The surface that the binder covered combined a stretch of strand with exposed backbone, a neighboring aromatic side chain, flanking loops and one side of a helix. It belonged to a DUF306 domain-containing protein from Alteromonadaceae, and the sequence used may represent just one domain of that protein.

Target sequence: MNKQLLIGLTLTLGLAGCASKQSEPSMDLADSRWYMTGDFYNIADIKLPAFTLEENENGFKISGTTGCNNFFGQAEWDGKQLNVTQPIGMTRMLCDDMANKIEMEFVQALEKPLVSDGENLRLNNGAMFKRVPKS

Starting design, a 65-residue minibinder: MKEKVIEKRRYKDWLLVAVVVPDNGRRRVDVHPYDKPDGPPVLQFIIPAGKTIEEAFEAAKKMLD

The predicted pose of the binder on its target:
Amino acid sequence: MNKQLLIGLTLTLGLAGCASKQSEPSMDLADSRWYMTGDFYNIADIKLPAFTLEENENGFKISGTTGCNNFFGQAEWDGKQLNVTQPIGMTRMLCDDMANKIEMEFVQALEKPLVSDGENLRLNNGAMFKRVPKS
Amino acid sequence: MKEKVIEKRRYKDWLLVAVVVPDNGRRRVDVHPYDKPDGPPVLQFIIPAGKTIEEAFEAAKKMLD
């Protein structure tokens, strides 16, 4: 049963994503928030990459922080891999050397898919993202 | 010879600058306020392997009002 909530005029398919209606892989990642675990860089008191996924007609809008800048892009999810499919946009703030290093490594690693182990997402460089529990 | 500018485009009050880093071939599009072309960019669009500079220009335009 497909009860359309489409706004025929202003198409915002990603915003209208009632993922529960499809009960497919999109339900697992819709409106999910993810944070990099601290053990990869073994640094206390530093901002680490984090992102949110928001379902849209082409997969997911990915947006968040690189640990230095805000970033945004488009990704696809195939049930196992999350792959950024468009150029990533981000701000250009001045940060310290370690934050710049973390950002560079994160952005470079996003050129390859993140791989799910069924619970977490892992970058090609080995860094792990955990989901923020739903409240 | 650090970064090479490939192309510049105006979009509204923005200047979009396609850049390649010769050392590793990585590419991006930087976004500057048009009236401050020599200042730091306010946004950048990183171009992964397999994508084009044109796609990054389009991504930038989509983000800009």
């Amino acid at each position: 049963m497909n009860k359309q909530l489409l706004i025929g005029l202003t198409l915002t398919l990603g915003l209208a994503g009632c993922a529960s209606k499809q009960s497919e892989p999109s339900m697992d990642l819709a409106d999910s928030r993810w944070y990099m675990t601290g053990d990869f860089y073994n640094i206390a008191d530093i901002k680490l990459p984090a992102f949110t996924l928001e379902e849209n007609e082409n997969g997911f809008k990915i947006s968040g922080t690189t640990g230095c800048n805000n970033f945004f892009g488009q990704a696809e999810w195939d049930g196992k891999q999350l792959n950024v499919t468009q150029p990533i946009g981000m701000t250009r703030m001045l940060c310290d050397d370690m934050a710049n290093k973390i950002e560079m490594e994160f952005v470079q690693a996003l050129e390859k898919p993140l791989v799910s182990d069924g619970e977490n997402l892992r970058l090609n460089n080995g860094a792990m993202f955990k989901r923020v529990p739903k409240s | 010879m650090k970064e090479k500018v490939i192309e510049k485009r105006r979009y509204k009050d923005w200047l979009l600058v396609a850049v390649v880093v010769p050392d590793n071939g990585r590419r991006r599009v930087d976004v500057h306020p048009y009236d401050k072309p020599d200042g730091p960019p306010v946004l950048q669009f990183i171009i992964p392997a397999g994508k084009t500079i044109e796609e990054a220009f389009e991504a930038a335009k989509k983000m800009l009002d």

All structures and effects on binding described here were computed, and none was measured.

In the starting model, the binder's fourth strand lay along the target, with binder Gln44 and Ile46 making backbone hydrogen bonds to target Met90 and Ile88, respectively. The binder's third strand, helix and loops supplied contacts around this pairing. Each variant made one swap in the best design so far, called the incumbent.

## Variant 1: Ile6Val

Relative to the starting design, Ile6Val was predicted to leave complex formation essentially unaffected. The swap shortened a branched, nonpolar side chain on the binder's first strand by one carbon. Neither residue made lasting contact with the target, which probably explains the indifference, and Ile6 stayed.

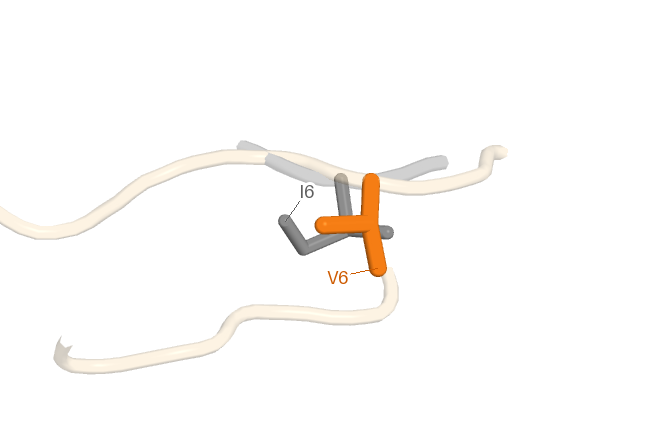
Ile6Val, with the old side chain in gray and the new one in orange; target residues, blue in close-ups, were too distant to draw here. Dashes in these pictures mark polar contacts in a single prediction; some don't hold up in repeat predictions, and the text doesn't count them.

## Variant 2: Phe45Ala

After Phe45Ala, the predicted affinity for the target was lower. Phe45, on the binder's fourth strand, had rested against target Phe72 and Gly89. Glycine has no side chain, so a flat ring can lie close against its backbone. Alanine presumably left that space empty, although the variant could not be placed reliably on the target. The swap was dropped.

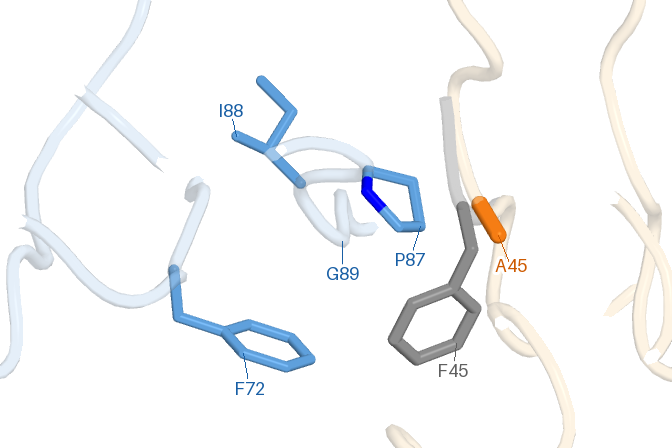
Phe45Ala beside target Phe72, Pro87, Ile88 and Gly89.

## Variant 3: Arg28Met

Against the incumbent, the Arg28Met variant lost on computed affinity. Arg28, on the binder's third strand, sat near target Arg92, and removing one of two neighboring positive charges would ordinarily relieve repulsion. Yet the methionine variant had no well-defined binding position. The contacts did not explain the loss, and Arg28 remained.

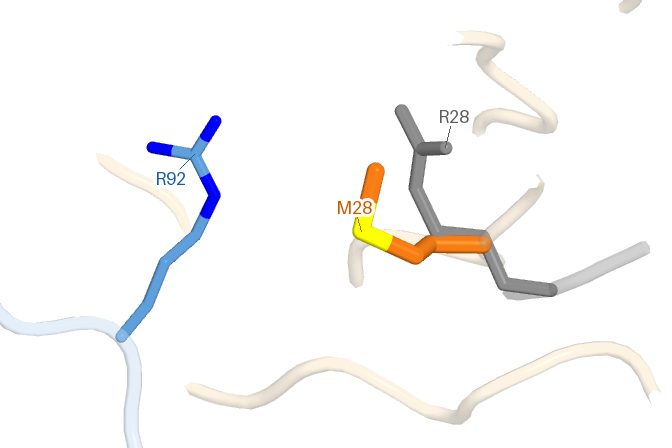
Arg28Met near target Arg92.

## Variant 4: Phe45Tyr

In the prediction, Phe45Tyr seemed to disfavor complex formation relative to the incumbent. Tyrosine kept the ring that had met target Phe72 and Gly89 but added a hydroxyl at its tip. Burying such a group is costly without a hydrogen-bonding partner. That may have been the trouble, but the modelled complex was too uncertain to tell, and phenylalanine was kept.

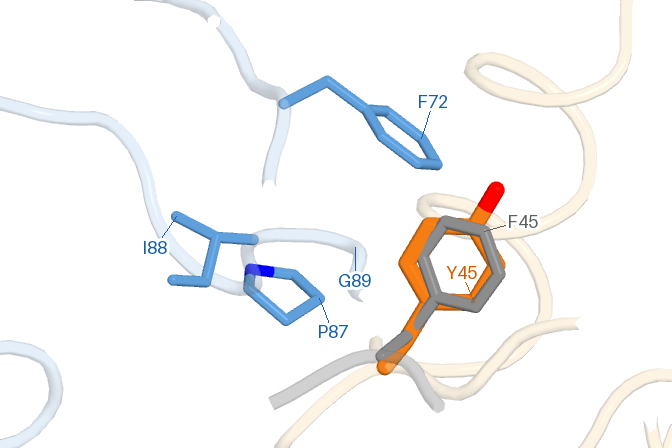
Phe45Tyr with target Phe72, Pro87, Ile88 and Gly89.

## Variant 5: Ala56Ile

After Ala56Ile, the modelled affinity was about the same. Ala56, on the binder's helix, touched the ring of target Pro87. Isoleucine offered more nonpolar surface but also needed more room. The variant's placement was doubtful, so the tie did not establish that the larger side chain fitted. Alanine stayed.

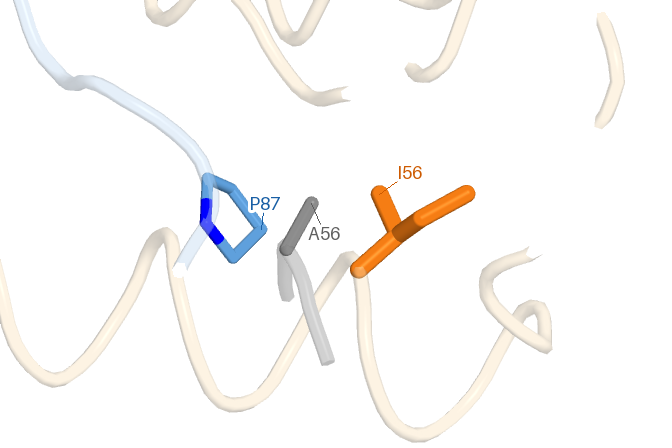
Ala56Ile near target Pro87, with the variant laid onto the incumbent's pose.

## Variant 6: Phe45Glu

The Phe45Glu variant lost to the incumbent on predicted affinity. A negatively charged carboxylate replaced the ring beside target Phe72 and Gly89, and no dependable arrangement of the complex emerged. A charge gives up favorable interactions with water when it enters a nonpolar patch, and this patch probably offered nothing in return. The swap was discarded.

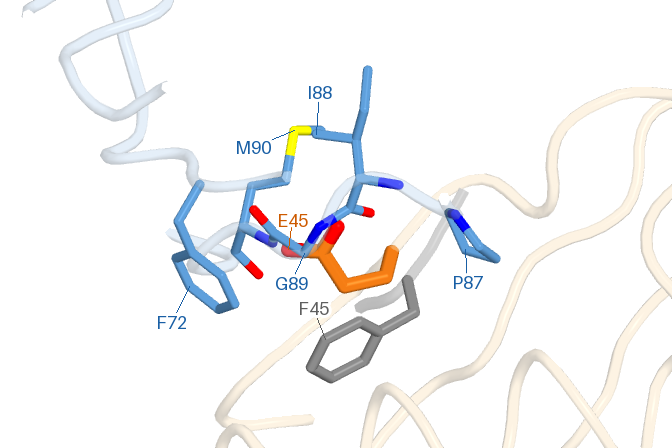
Phe45Glu superimposed on the incumbent's pose, with target Phe72 and Pro87 through Met90.

## Variant 7: Arg26Leu

Compared with the incumbent, Arg26Leu was predicted to disfavor complex formation. From the binder's third strand, Arg26 had reached the target's helix, lying against Gln108 and forming a salt bridge with Glu111. Leucine is shorter and uncharged, so it plausibly suited this polar surface less well, though its own contacts could not be established. Arginine was retained.

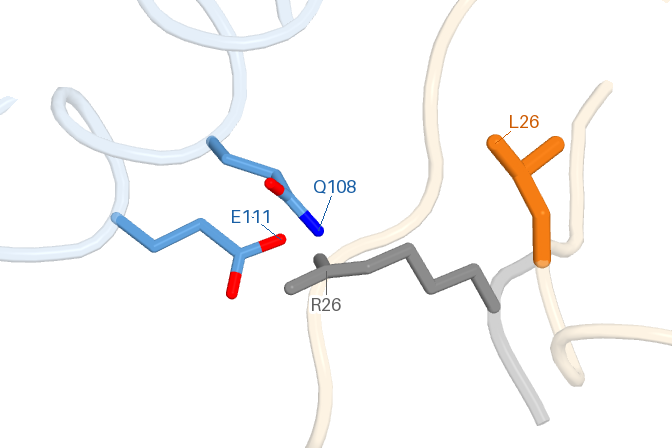
Arg26Leu beside target Gln108 and Glu111.

## Variant 8: Gln44Tyr

With Gln44Tyr, the computed affinity fell. Besides its backbone hydrogen bond to target Met90, binder Gln44 nestled against that residue and target Arg92. Tyrosine has the same backbone groups, but its rigid ring may have fitted poorly where glutamine had lain. The model gave no trustworthy geometry to check this against, and the incumbent stood.

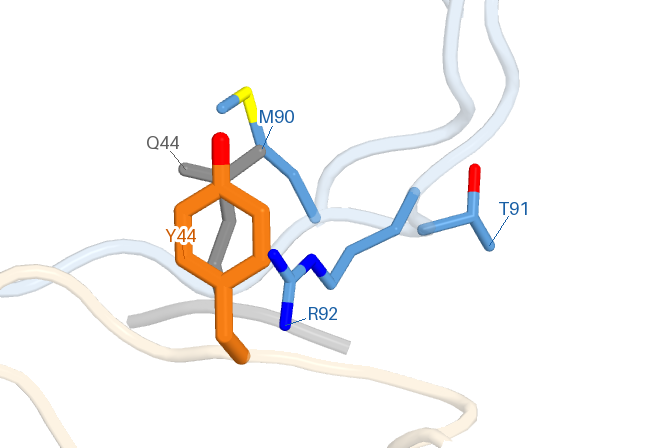
Gln44Tyr with target Met90, Thr91 and Arg92.

## Variant 9: Gln44His

Against the incumbent, the Gln44His variant lost on modelled affinity. Histidine is smaller than tyrosine and, like glutamine, can donate and accept hydrogen bonds. Even so, the variant found no convincing position on the target. This suggested that polarity alone could not replace glutamine's fit beside target Met90 and Arg92, and Gln44 stayed.

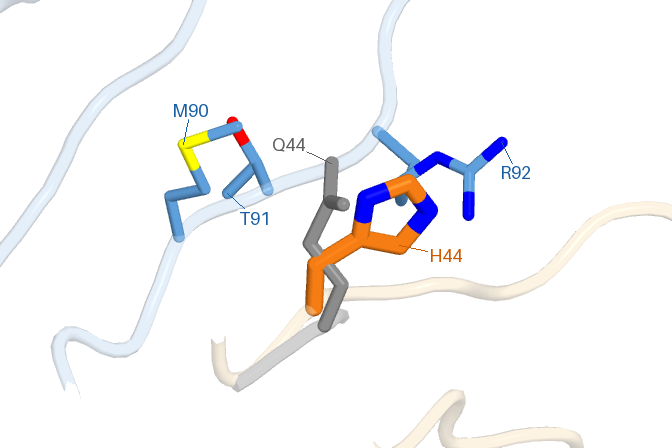
Gln44His overlaid on the incumbent's pose, beside target Met90, Thr91 and Arg92.

## Variant 10: Phe45Met

Phe45Met seemed to leave predicted complex formation about where the incumbent had it. Methionine is not aromatic, but it is fairly large, flexible and nonpolar, so it might have covered some of the same surface on target Phe72 and Gly89. That reading was tentative because the binding geometry was unresolved. The swap was not carried forward.

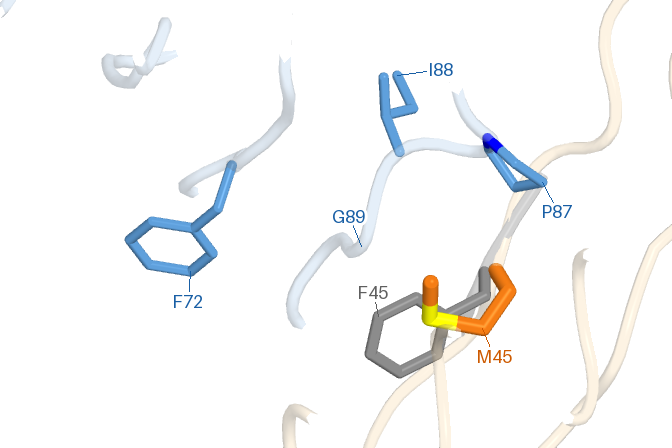
Phe45Met near target Phe72, Pro87, Ile88 and Gly89.

## Variant 11: Met63Trp

After Met63Trp, the predicted affinity for the target was higher. Met63, on the binder's helix near the end of the chain, had leaned on target Phe72, and tryptophan kept the same partner. Its broad, rigid indole ring probably made a fuller contact with that aromatic side chain than slender methionine could. This variant became the incumbent.

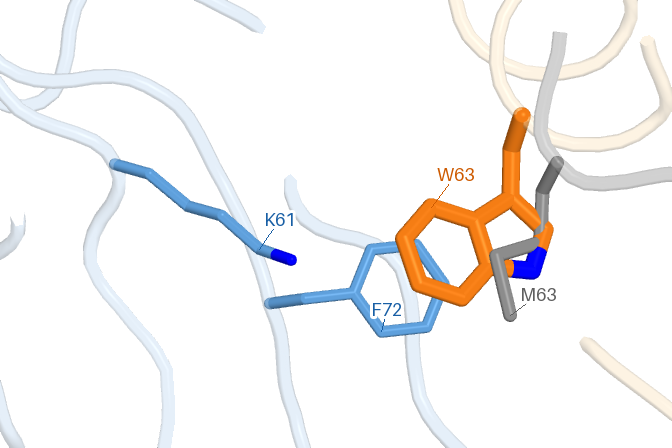
Met63Trp with target Lys61 and Phe72.

## Variant 12: Arg26Ile

Against the new incumbent, the Arg26Ile variant lost heavily on computed affinity and was set aside. In the Trp63 design, binder Arg26 only grazed target Met104 and Gln108, and with isoleucine the complex could not be modelled with confidence. As with leucine, a shorter nonpolar residue failed to stand in for arginine, but such faint contacts did not account for the size of the loss.

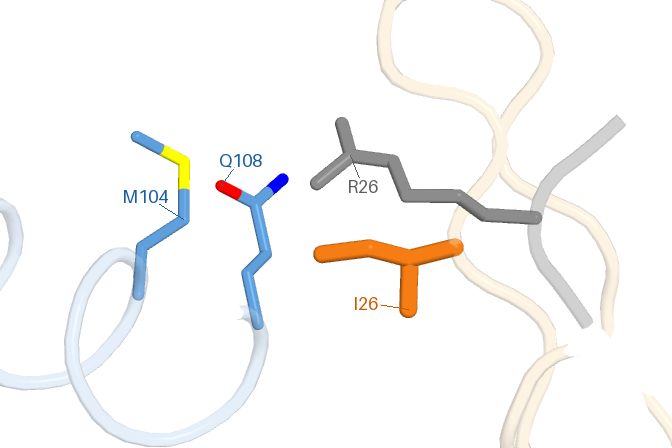
Arg26Ile near target Met104 and Gln108.

## Variant 13: Gln44Arg

Relative to the incumbent, Gln44Arg was expected to disfavor complex formation. Binder Gln44 still lay against target Met90 and Arg92, whereas the arginine variant's position was uncertain. Repulsion from target Arg92 may have contributed. Since tyrosine and histidine had also lost, the broader inference was that this site preferred glutamine's slim, neutral shape, and glutamine was kept.

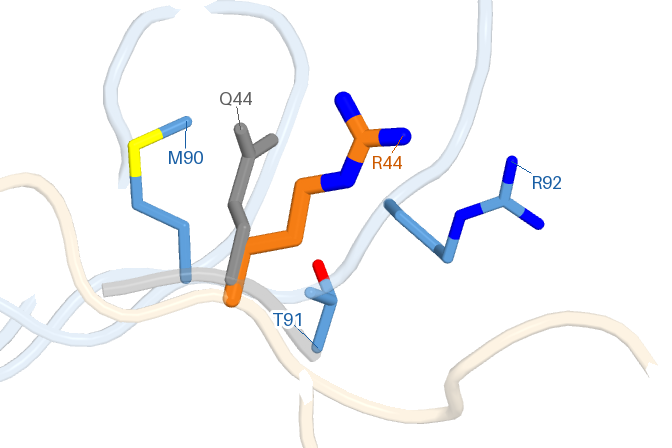
Gln44Arg beside target Met90, Thr91 and Arg92.

## Variant 14: Pro41Val

Following Pro41Val, the modelled affinity was much the same. Pro41, in a binder loop, touched target Arg92, and valine did likewise. The two residues are similar in size and both nonpolar, so the contact apparently did not depend on proline's ring. With nothing gained, Pro41 remained.

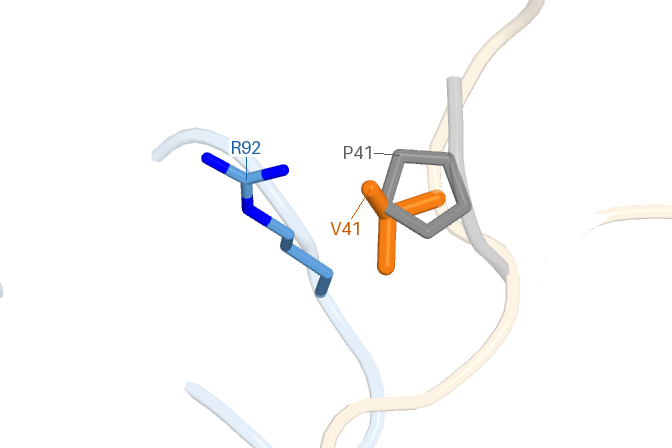
Pro41Val next to target Arg92.

## Variant 15: Phe45Arg

The Phe45Arg variant lost to the incumbent by a wide margin on predicted affinity. It put a long, positively charged side chain where the ring had met target Phe72 and Gly89, and no reliable binding position was found. Both signs of charge had now fared badly here, consistent with a need for nonpolar surface. The swap was rejected.

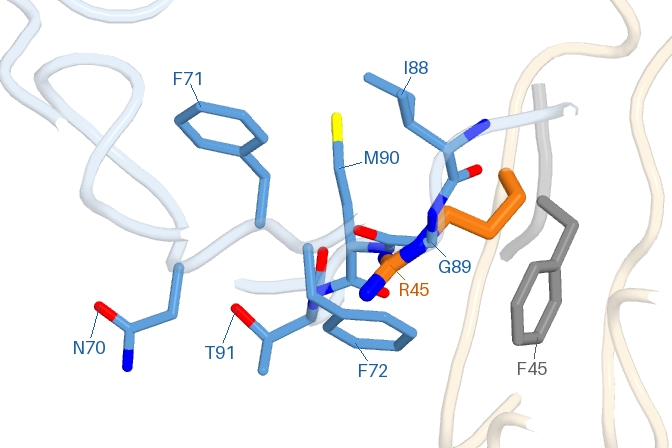
Phe45Arg laid onto the incumbent's pose, with target Asn70 through Phe72 and Ile88 through Thr91.

## Variant 16: Arg28Ala

In the calculation, Arg28Ala seemed to strongly disfavor complex formation relative to the incumbent. Alanine removed the positive charge near target Arg92 along with most of the side chain, and left the binder's placement unclear. As with methionine, the contacts offered no explanation. Arg28 may have supported the binder's own structure, though that was conjecture, and it was retained.

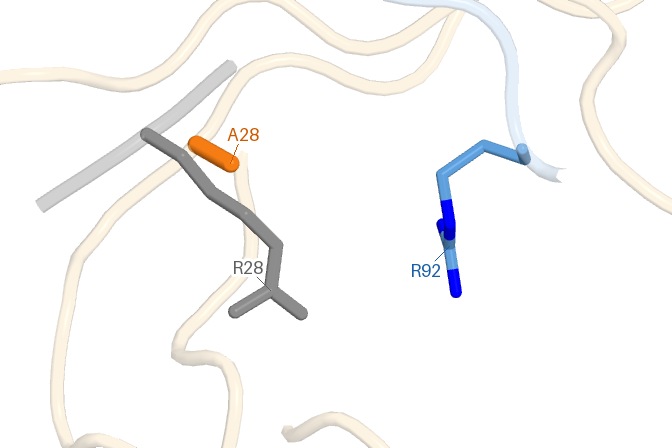
Arg28Ala with target Arg92.

## Variant 17: Phe45Ser

After Phe45Ser, the computed affinity was far lower. Serine is both small and polar, so it probably combined two drawbacks, leaving target Phe72 and Gly89 uncovered while bringing a hydroxyl to a nonpolar site. The model settled on no credible arrangement, and the incumbent was unchanged.

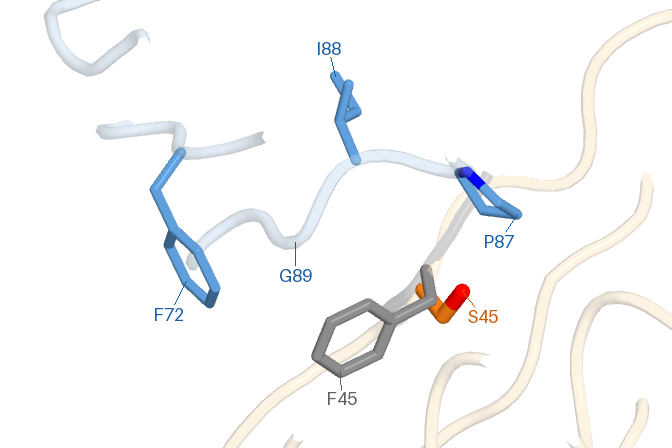
Phe45Ser beside target Phe72, Pro87, Ile88 and Gly89.

## Variant 18: Lys51Leu

Against the incumbent, the Lys51Leu variant won by a large margin on predicted affinity. Lys51, in the loop between the binder's fourth strand and helix, had made a hydrogen bond to the backbone of target Thr85. Leucine gave this up and settled against target Gln86 and Pro87. Elsewhere, packing was lost between binder Ile46 and target Ile88, and between binder Pro48 and target Pro87.

An exposed hydrogen bond is often worth little because water competes for both partners. Covering the target's proline-containing loop with a nonpolar side chain plausibly outweighed all these losses. Leu51 joined Trp63 in the incumbent.

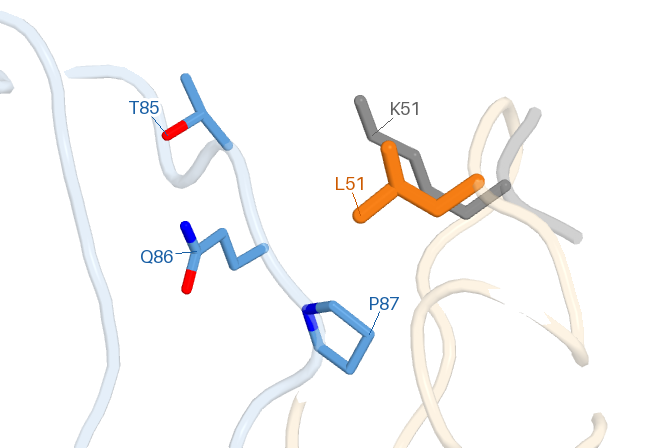
Lys51Leu with target Thr85, Gln86 and Pro87.

## Variant 19: Phe45Trp

Relative to that incumbent, Phe45Trp was predicted to favor complex formation. Tryptophan preserved the contacts with target Phe72 and Gly89 and extended to target Pro87 and Ile88, although binder Ala59 lost its contact with that proline. Where tyrosine had added only a polar tip, tryptophan enlarged the ring surface itself, which probably let it cover more of the patch. The swap was kept.

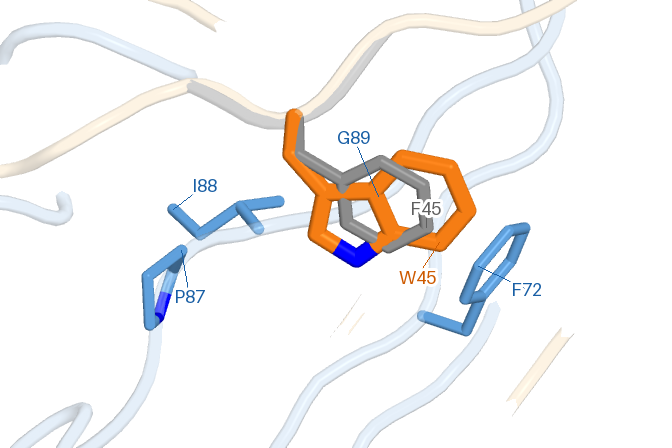
Phe45Trp beside target Phe72, Pro87, Ile88 and Gly89.

## The resulting design

The best design overall was Phe45Trp/Lys51Leu/Met63Trp. Its predicted binding was far better than that of the starting design, and its interface was modelled with confidence.

Final sequence: MKEKVIEKRRYKDWLLVAVVVPDNGRRRVDVHPYDKPDGPPVLQWIIPAGLTIEEAFEAAKKWLD

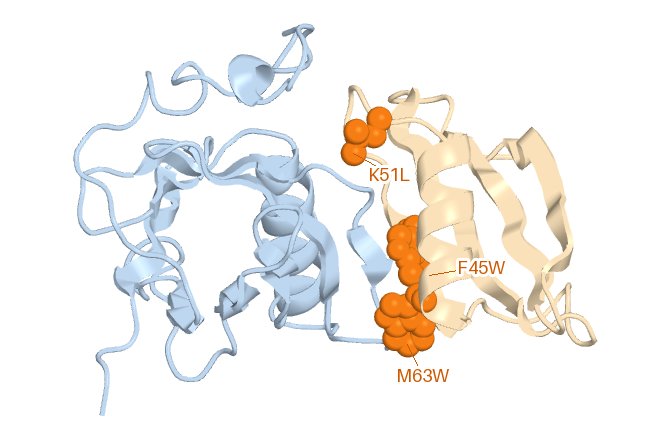
The whole final complex, with the target in pale blue, the binder in pale orange and the side chains that differ from the start as orange spheres.

## What this target wanted from a binder

The predictions favored a paired strand surrounded by ample nonpolar packing. Binder Gln44 and Ile46 provided the backbone hydrogen bonds to target Met90 and Ile88, while binder Leu43 and Ile46 rested on target Thr91 and Val107, respectively. Target Phe72 was best served by large aromatic side chains, with tryptophan preferred at both binder positions 45 and 63. At binder position 51, leucine was strongly favored over lysine for covering the target loop from Thr85 to Pro87, and binder Glu55 and Ala56 also touched that proline.

On the polar side of the interface, the predictions favored keeping the binder's Gln44 and Arg26, the latter forming a salt bridge with target Glu111 in the final model. They also favored keeping binder Arg28, despite the like charge near it in earlier models. They argued against small or charged residues or tyrosine at binder position 45, rings or arginine at 44, branched nonpolar residues at 26, and methionine or alanine at 28.